# Substitutions at a strand-and-arginine surface of a Rothia thioesterase domain

The target is a thioesterase domain-containing protein from Rothia; the sequence used may be one domain of it. The site poses a mixed chemical problem. Strand residues V96, V98, V126, M149 and I151 offer a nonpolar surface, but charged side chains stand around it: K121, R124 and R145 are positive, D99 is negative. A binder has to cover the first group without leaving the second unanswered.

Target sequence: MTDSCLELSPTVIAELTAHGVPEKLHPLFPHGLGGLIPAMGIRLSELSAERAVATMPVAPNTQPAGLLHGGASVVLAETLGSLASGVHGGVERMAVGVDVNATHLRPATAGYVTAVCTAVKLGRTVCVHTIEITDEAGRGVCSARITNMLIPRTAR

The starting binder is an 83-residue minibinder that meets this surface with two helices. On the first, E6, E9 and E13 face R124, M10 packs against T125, I151 and P152, and F17 lies on K121 and V126. On the second, L38, I41 and L42 cover V98 and M149, while K37 pairs with D99 and E30 with R145. In each round, substitutions are made in the best design so far, called the parent.

Starting binder sequence: GSLKDEVKEMLEEIREFVEEDEDDDDFDEEKFDLAEKLLKILKDYIDYMVENGIPDAEEAQEYMQKEYEAFMKELKELKKKKQ

This is the structural model for those sequences.
Amino acid sequence: MTDSCLELSPTVIAELTAHGVPEKLHPLFPHGLGGLIPAMGIRLSELSAERAVATMPVAPNTQPAGLLHGGASVVLAETLGSLASGVHGGVERMAVGVDVNATHLRPATAGYVTAVCTAVKLGRTVCVHTIEITDEAGRGVCSARITNMLIPRTAR
Amino acid sequence: GSLKDEVKEMLEEIREFVEEDEDDDDFDEEKFDLAEKLLKILKDYIDYMVENGIPDAEEAQEYMQKEYEAFMKELKELKKKKQ
């Protein structure tokens, strides 16, 4: 007898594994990562409430002049802050984005950028993270801050 | 805990968020705008729960409707005092 309430689908497990989500955190993502993370090539190397690290390729996330789209940096920042907040909220609370602000510091033209997300506040209701995005030489590309609200889950 | 009790706790935490001292003056000012956004999101989420028939949501909605205007006034007064 299968117990689907206690098991993740093989497809979801494969998705989470392929994008760097630690196995112990898989229960927090029973429906996967959504469409943007795979579409933009985002790959996690660290994920916790306090810290998250990911890379994102410049191609194909380019604006018309061939540079990394500034909006792609914002999606990367939003993604890491939201995932980290979700880890803090656990299975009982979900993270909802409130506000994101970003300062674009330098263009990125090729290769990958790396984002480091660090917690400023991990409250029961309010989470704040900063995200620093750098190019392969370690130069600043984008600096962001995101606020998430943790609200009770109403269905599982 | 009831959903109403959860909402009470969340309102207290939003108040504490704006009252905490910050090293960065710009962020300290932004916290009032953030608190207003947090309050609106909470209200809309409760309204959504009522629309979807979630148990206990109507009591939480009534509580939130009663507290919303008073809390918004409180935030504006706190912002003025910090200026």
């Amino acid at each position: 007898m299968t117990d689907s309430c206690l098991e993740l689908s093989p497809t979801v497990i494969a998705e989470l594994t392929a994008h760097g989500v630690p196995e112990k955190l898989h229960p927090l993502f029973p429906h996967g990562l959504g469409g943007l993370i795979p579409a933009m090539g985002i790959r996690l190397s660290e994920l916790s409430a306090e810290r998250a690290v990911a890379t994102m390729p410049v191609a194909p996330n380019t604006q018309p002049a061939g540079l990394l789209h500034g909006g792609a940096s914002v999606v990367l920042a939003e993604t890491l802050g939201s995932l980290a907040s979700g880890v803090h909220g656990g299975v009982e609370r979900m993270a909802v984005g409130v506000d994101v602000n970003a300062t674009h510091l330098r263009p990125a033209t090729a290769g990958y950028v790396t984002a480091v997300c660090t917690a400023v506040k991990l409250g029961r209701t309010v989470c704040v993270h900063t995200i620093e995005i750098t190019d392969e030489a370690g130069r600043g590309v984008c600096s962001a801050r995101i606020t998430n609200m943790l609200i009770p889950r109403t269905a599982r | 805990g009831s959903l109403k009790d959860e909402v009470k706790e969340m309102l207290e935490e939003i108040r504490e968020f704006v009252e905490e001292d910050e090293d960065d003056d710009d962020f300290d000012e932004e916290k009032f705008d953030l608190a207003e956004k947090l309050l609106k999101i909470l209200k809309d989420y409760i309204d959504y729960m009522v629309e979807n028939g979630i148990p206990d949501a109507e009591e939480a909605q009534e509580y939130m409707q009663k507290e919303y205007e008073a809390f918004m006034k409180e935030l504006k007064e706190l912002k003025k005092k910090k200026q």

Structures and binding outcomes alike are computed from predicted interfaces; nothing here has been measured, and whether any of these designs binds is unknown.

## R124 and the middle of the second helix

The first round tests E13H + L38Y. Binding strength for this variant is predicted to be far lower than for the parent, which stays unchanged. In the parent, E13 on the first helix forms a salt bridge with R124 and hydrogen bonds with T125, while L38 on the second helix packs among V98, V126 and M149. The variant's modelled pose is too uncertain to show what H13 and Y38 do. Histidine gives up the full negative charge facing R124, and tyrosine brings bulk and a hydroxyl to a nonpolar spot; either may contribute, and the round cannot separate them.

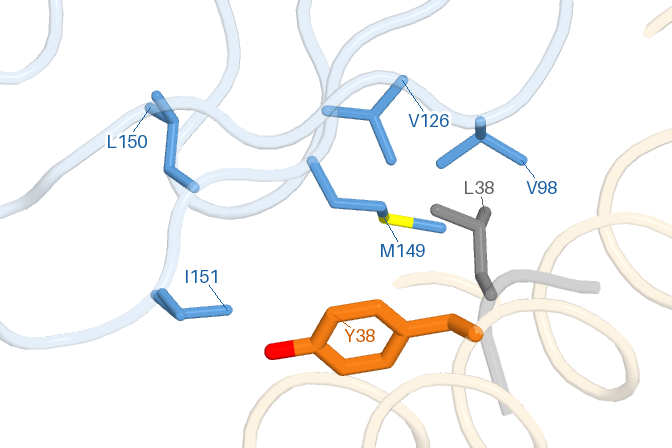
Close-up of L38Y near the target's V98, V126, M149, L150 and I151, with the old side chain in gray, the new one in orange and target residues in blue. Dashes in these pictures mark polar contacts in a single prediction; the description keeps to bonds found in a majority of the models.

## The second helix beside R145

The next round changes one residue, E30H. After this substitution, the binder is predicted to bind more loosely, and the parent is kept. E30, on the second helix, forms a salt bridge with the target's R145. H30 instead hydrogen-bonds to D99 and no longer has a listed contact with R145. The likely cost is the lost partnership with that arginine, which the new bond does not seem to repay.

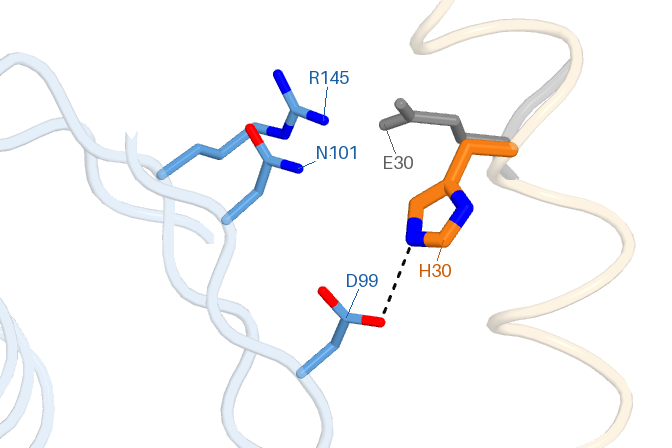
Close-up of E30H with the target's D99, N101 and R145.

The same position is then tested with E30Q. This substitution is predicted to make the binder bind the target about as well as before, so E30 stays in the parent. Q30 loses the negative charge, and with it the salt bridge, but still hydrogen-bonds to R145. Keeping a polar contact with the arginine may be enough to hold the prediction level.

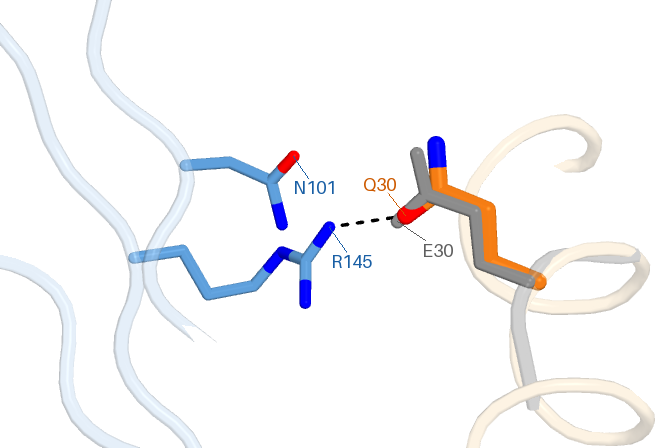
Close-up of E30Q with the target's N101 and R145.

## The first helix along R124 and K121

Three positions on the first helix change together in E6D + E13L + F17W. The predicted effect on binding is strongly unfavorable, and none of the three is carried forward. In the parent, E6 forms salt bridges with R93 and R124 and touches P152, E13 pairs with R124, and F17 packs on K121 and V126. No reliable placement emerges for the new side chains. Leucine at 13 removes a negative charge facing R124, a plausible part of the loss, but the shorter acid at 6 and the larger aromatic at 17 are not tested apart from it.

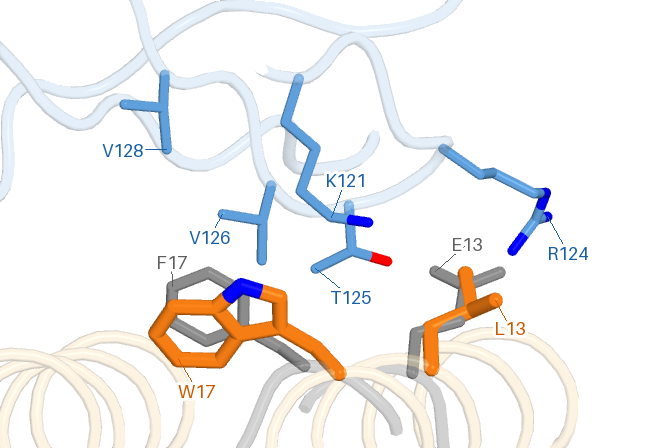
Close-up of E13L and F17W, with the variant laid onto the earlier design's pose, near the target's K121, R124, T125, V126 and V128.

Position 13 returns alone as E13D. Upon this substitution, the complex is predicted to form more readily, and D13 enters the parent. The shorter acid keeps the salt bridge with R124, the packing on R124 and T125, and a hydrogen bond to T125, but loses the one to T125's backbone. Elsewhere, M10 gains packing on M149. The retained negative charge fits the arginine, though the contacts only partly explain why aspartate should do better than glutamate.

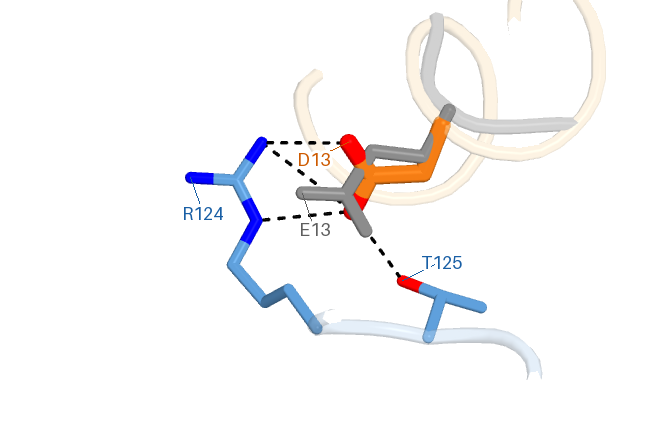
Close-up of E13D with the target's R124 and T125.

## The second helix from D99 to the nonpolar strands

The following round makes L34N on the second helix. Binding strength for this variant is predicted to be level with the parent's, and L34 is retained. L34 packs on the target's D99; N34 does the same and adds a hydrogen bond to T147. Meanwhile M10 loses its packing on M149, and I54 loses its packing on T154. The new polar contact may roughly offset the nonpolar ones that disappear.

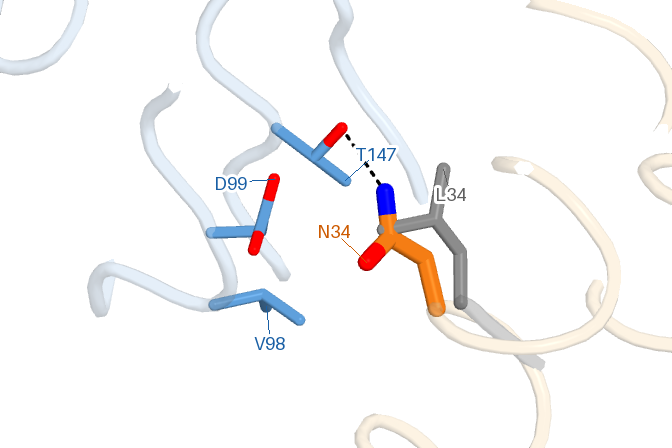
Close-up of L34N with the target's V98, D99 and T147.

F27L + L38R changes two residues of the same helix. After these substitutions, the binder is predicted to bind much more loosely, and the parent stands. F27 packs on V128 and R145, near one edge of the site, whereas L38 sits over V98, V126 and M149. The variant's pose is not dependable enough to trace new contacts. A positive charge at 38 would be poorly matched to those nonpolar neighbors, which makes L38R a reasonable suspect, but the pair was not split.

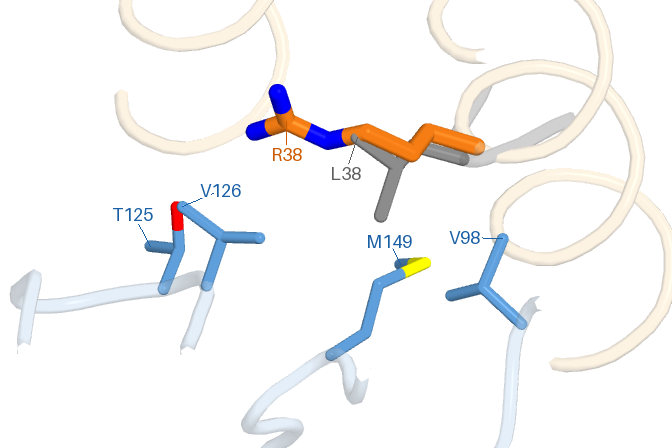
Close-up of L38R with the target's V98, T125, V126 and M149.

Both helices are altered in D13F + E30Q + Y45M. Together these are predicted to make the binder bind the target far worse, and all three are set aside. D13 pairs with R124, E30 pairs with R145 while lying close to the like-charged D99, and Y45 packs on I151 and hydrogen-bonds to the backbone of P152. The new arrangement cannot be read with confidence. Since E30Q alone left the starting binder's prediction about level, suspicion leans toward the other two; phenylalanine at 13, for one, has no charge to offer R124.

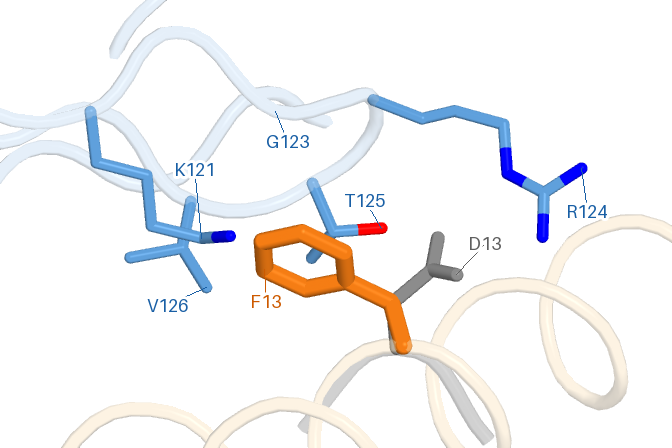
Close-up of D13F, with the variant laid onto the earlier design's pose, near the target's K121, G123, R124, T125 and V126.

K37F is tested by itself. Its predicted effect on binding is unfavorable, and K37 remains in the parent. The lysine packs on V98 and forms a salt bridge with D99. F37 makes only slight contact with V98, M10 again loses M149, and E30 no longer lies close to D99. A large aromatic side chain that finds so little to pack against probably cannot repay the lost contacts.

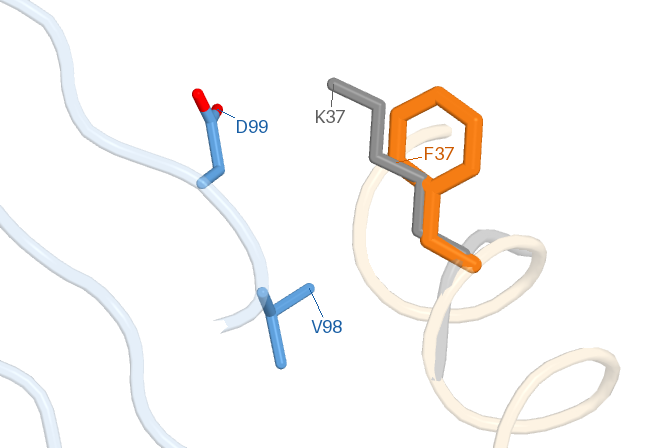
Close-up of K37F with the target's V98 and D99.

L34I + L38A reshapes two neighboring nonpolar positions. Upon these substitutions, the complex is predicted to form more readily, and both join D13 in the parent. I34 keeps the packing on D99 and adds T147. A38 still packs on V98 and M149 but gives up V126. Around them, Y45 gains packing on T154, K37 loses its packing on V98, and E30 is no longer close to D99. Both new side chains remain nonpolar, which suits the strand surface, but their separate contributions are unknown.

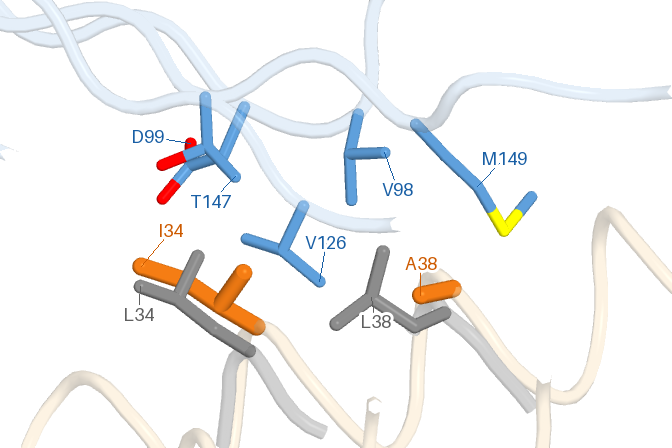
Close-up of L38A and L34I with the target's V98, D99, V126, T147 and M149.

E30Q is now repeated in this updated parent. Binding strength for the variant is again predicted to be level with the parent's, and E30 is kept. This time Q30 only grazes N101 and R145, where E30 has a salt bridge with R145. The contacts alone do not show why losing that bridge costs so little.

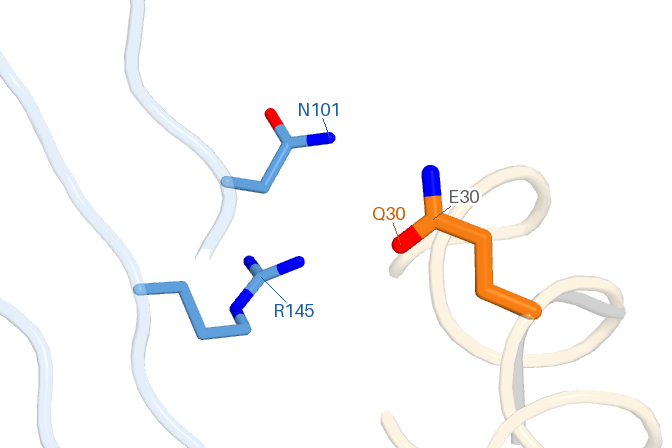
Close-up of E30Q with the target's N101 and R145.

## The loop by K121 and the D99–R145 edge

The next round combines E22F in the loop between the helices with F27L + K37A on the second helix. After E22F + F27L + K37A, the binder is predicted to bind tighter, and all three are carried forward. E22 had no lasting contact with the target, whereas F22 packs on V120 and K121. L27 keeps its packing on R145 but loses V128. A37 gives up the salt bridge with D99 and only brushes V98, while E30 again lies near D99. The new nonpolar contact at 22 may outweigh what the other two positions give up, though no single substitution can be credited.

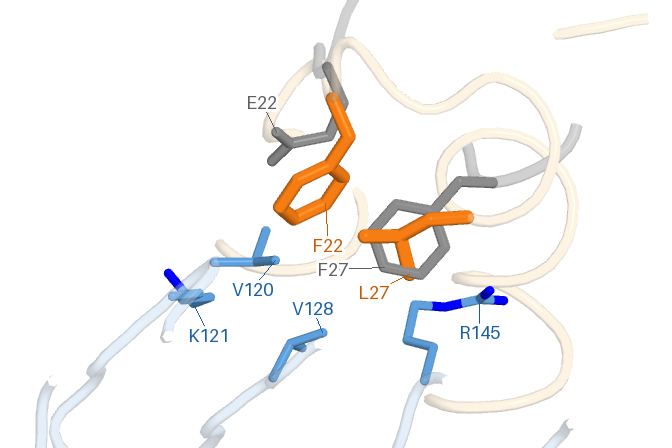
Close-up of F27L and E22F with the target's V120, K121, V128 and R145.

## The T154 end and the outward faces

E19K + E51K + I54L touches both helices and the loop after the second. These substitutions are predicted to make the binder bind the target no differently, and the parent is unchanged. Neither E19 nor E51 has a settled contact with the target, and neither do their lysine replacements. At 54, leucine packs on T154 just as isoleucine does. With the contacts so similar, a level prediction is unsurprising.

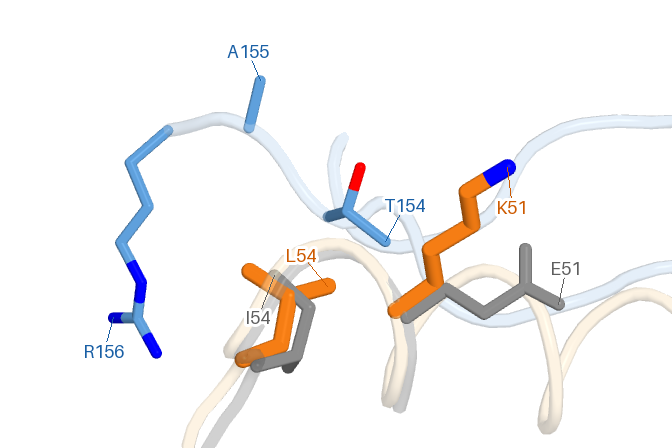
Close-up of I54L and E51K with the target's T154, A155 and R156.

R15K + Y45F pairs an outward position on the first helix with a contact position on the second. The predicted effect on binding is null, and neither is adopted. Residue 15 does not engage the target in either form. F45 keeps the packing on I151 but, lacking a hydroxyl, loses the hydrogen bond to P152's backbone; L3 gains packing on P152. The retained aromatic contact may account for much of the level result.

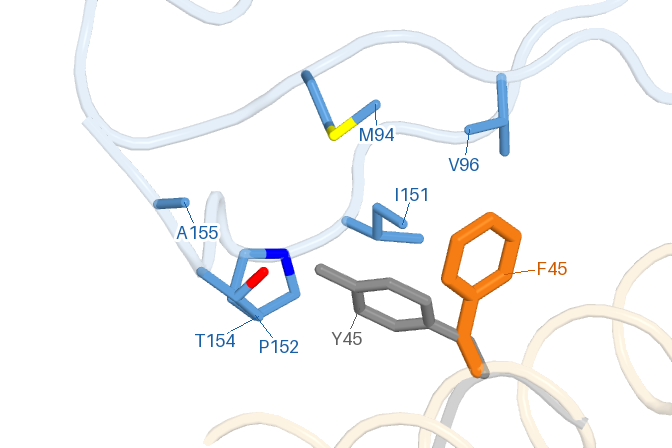
Close-up of Y45F with the target's M94, V96, I151, P152, T154 and A155.

## P152, K121 and T154 together

E6V + F22E + I54T spans three separate regions. Upon these substitutions, the complex is predicted to form less readily, and the parent is kept. V6 packs on P152, which E6 only lightly touched. E22, however, loses the packing on V120 and K121, and T54 loses T154. F17 also drops its contact with V128, and L42 its contact with M149. The lost nonpolar packing probably outweighs the gain at 6, without showing which substitution matters most.

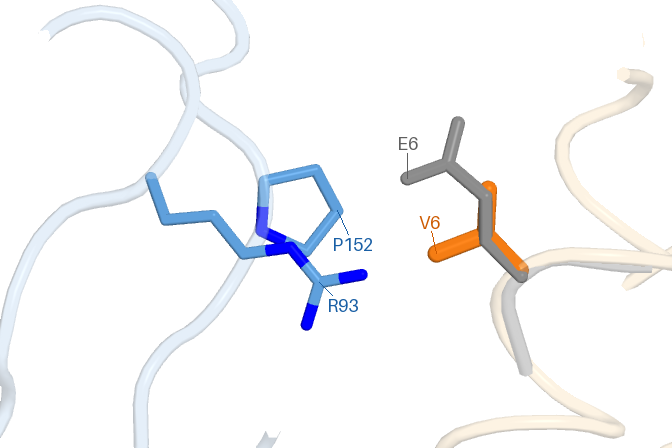
Close-up of E6V with the target's R93 and P152.

E36I + N52K alters two second-helix residues that do not contact the target. Binding strength for the variant is predicted to be level with the parent's, which stays as it is. I36 and K52 make no settled contact either. L3 and E6 gain packing on P152, with no visible benefit to the prediction.

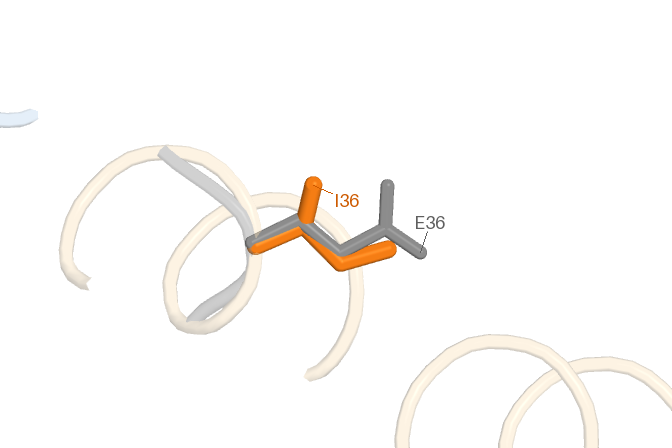
Close-up of E36I, where no target residue is close enough to be drawn.

## The R124 and M149 contacts

L3I + E9K + L42K changes two first-helix residues and one on the second. After these substitutions, the binder is predicted to bind much more loosely, and none is kept. E9 has a salt bridge with R124; K9 still packs there, and its backbone hydrogen-bonds to R124, but its side chain now carries the same charge as the arginine. K42 only skims M149 and P152, where L42 packed on M149, and I3 loses L3's light touch on P152. M10 loses T125, M149 and I151. New contacts from E12 to R124 and from E30 to N101 do not appear to compensate. Charge repulsion at 9 and a charge on nonpolar M149 are both plausible causes, but they are not separated.

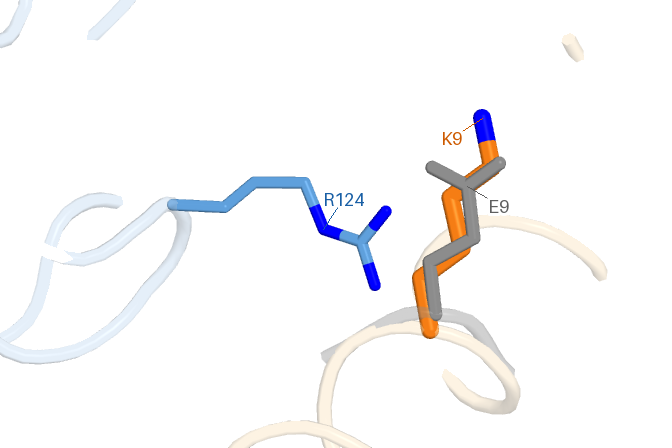
Close-up of E9K with the target's R124.

The best design overall is therefore the starting binder with E13D + L34I + L38A + E22F + F27L + K37A. It is predicted to bind far better than the start, with a confidently modelled interface.

Final binder sequence: GSLKDEVKEMLEDIREFVEEDFDDDDLDEEKFDIAEAALKILKDYIDYMVENGIPDAEEAQEYMQKEYEAFMKELKELKKKKQ

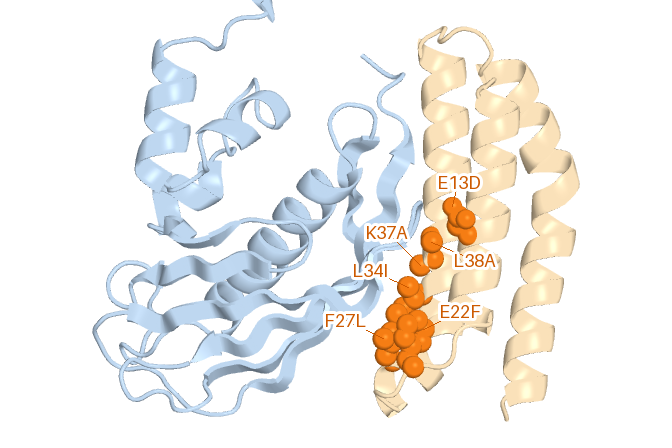
The whole final complex, with the target in pale blue, the binder in pale orange and the side chains that differ from the start as orange spheres.

## What this site asks of a binder

The predictions favor negative charge on the first helix facing the target's R124. E9 and D13 supply it in the final design, and aspartate at 13 is the one improvement isolated to a single substitution. Histidine, leucine and phenylalanine at 13, and lysine at 9, all appear in much weaker predictions, though always alongside other changes.

Over V98 and M149, the predictions favor nonpolar side chains, carried by A38, I41 and L42, with M10 reaching M149 from the first helix. Alanine at 38 belongs to an improved pair; tyrosine or arginine there, and lysine at 42, belong to strongly weakened combinations. I34 suits the neighboring D99 and T147, although asparagine alone is predicted to be about equal.

At the edges, F22 on V120 and K121, F17 on K121, V126 and V128, and I54 on T154 extend the nonpolar contact. An aromatic residue at 45 is a sensible choice for I151, while its hydroxyl seems dispensable in the one pairing that removed it. Near R145, glutamate and glutamine at 30 look interchangeable, but histidine is predicted to be worse. Position 37 accepts alanine within an improved trio, whereas phenylalanine alone is unfavorable.

The main things to avoid are positive charge facing R124, charged side chains over the nonpolar strands, and bulk that finds no contact. Substitutions at outward positions such as 15, 19, 36, 51 and 52 change little in these predictions.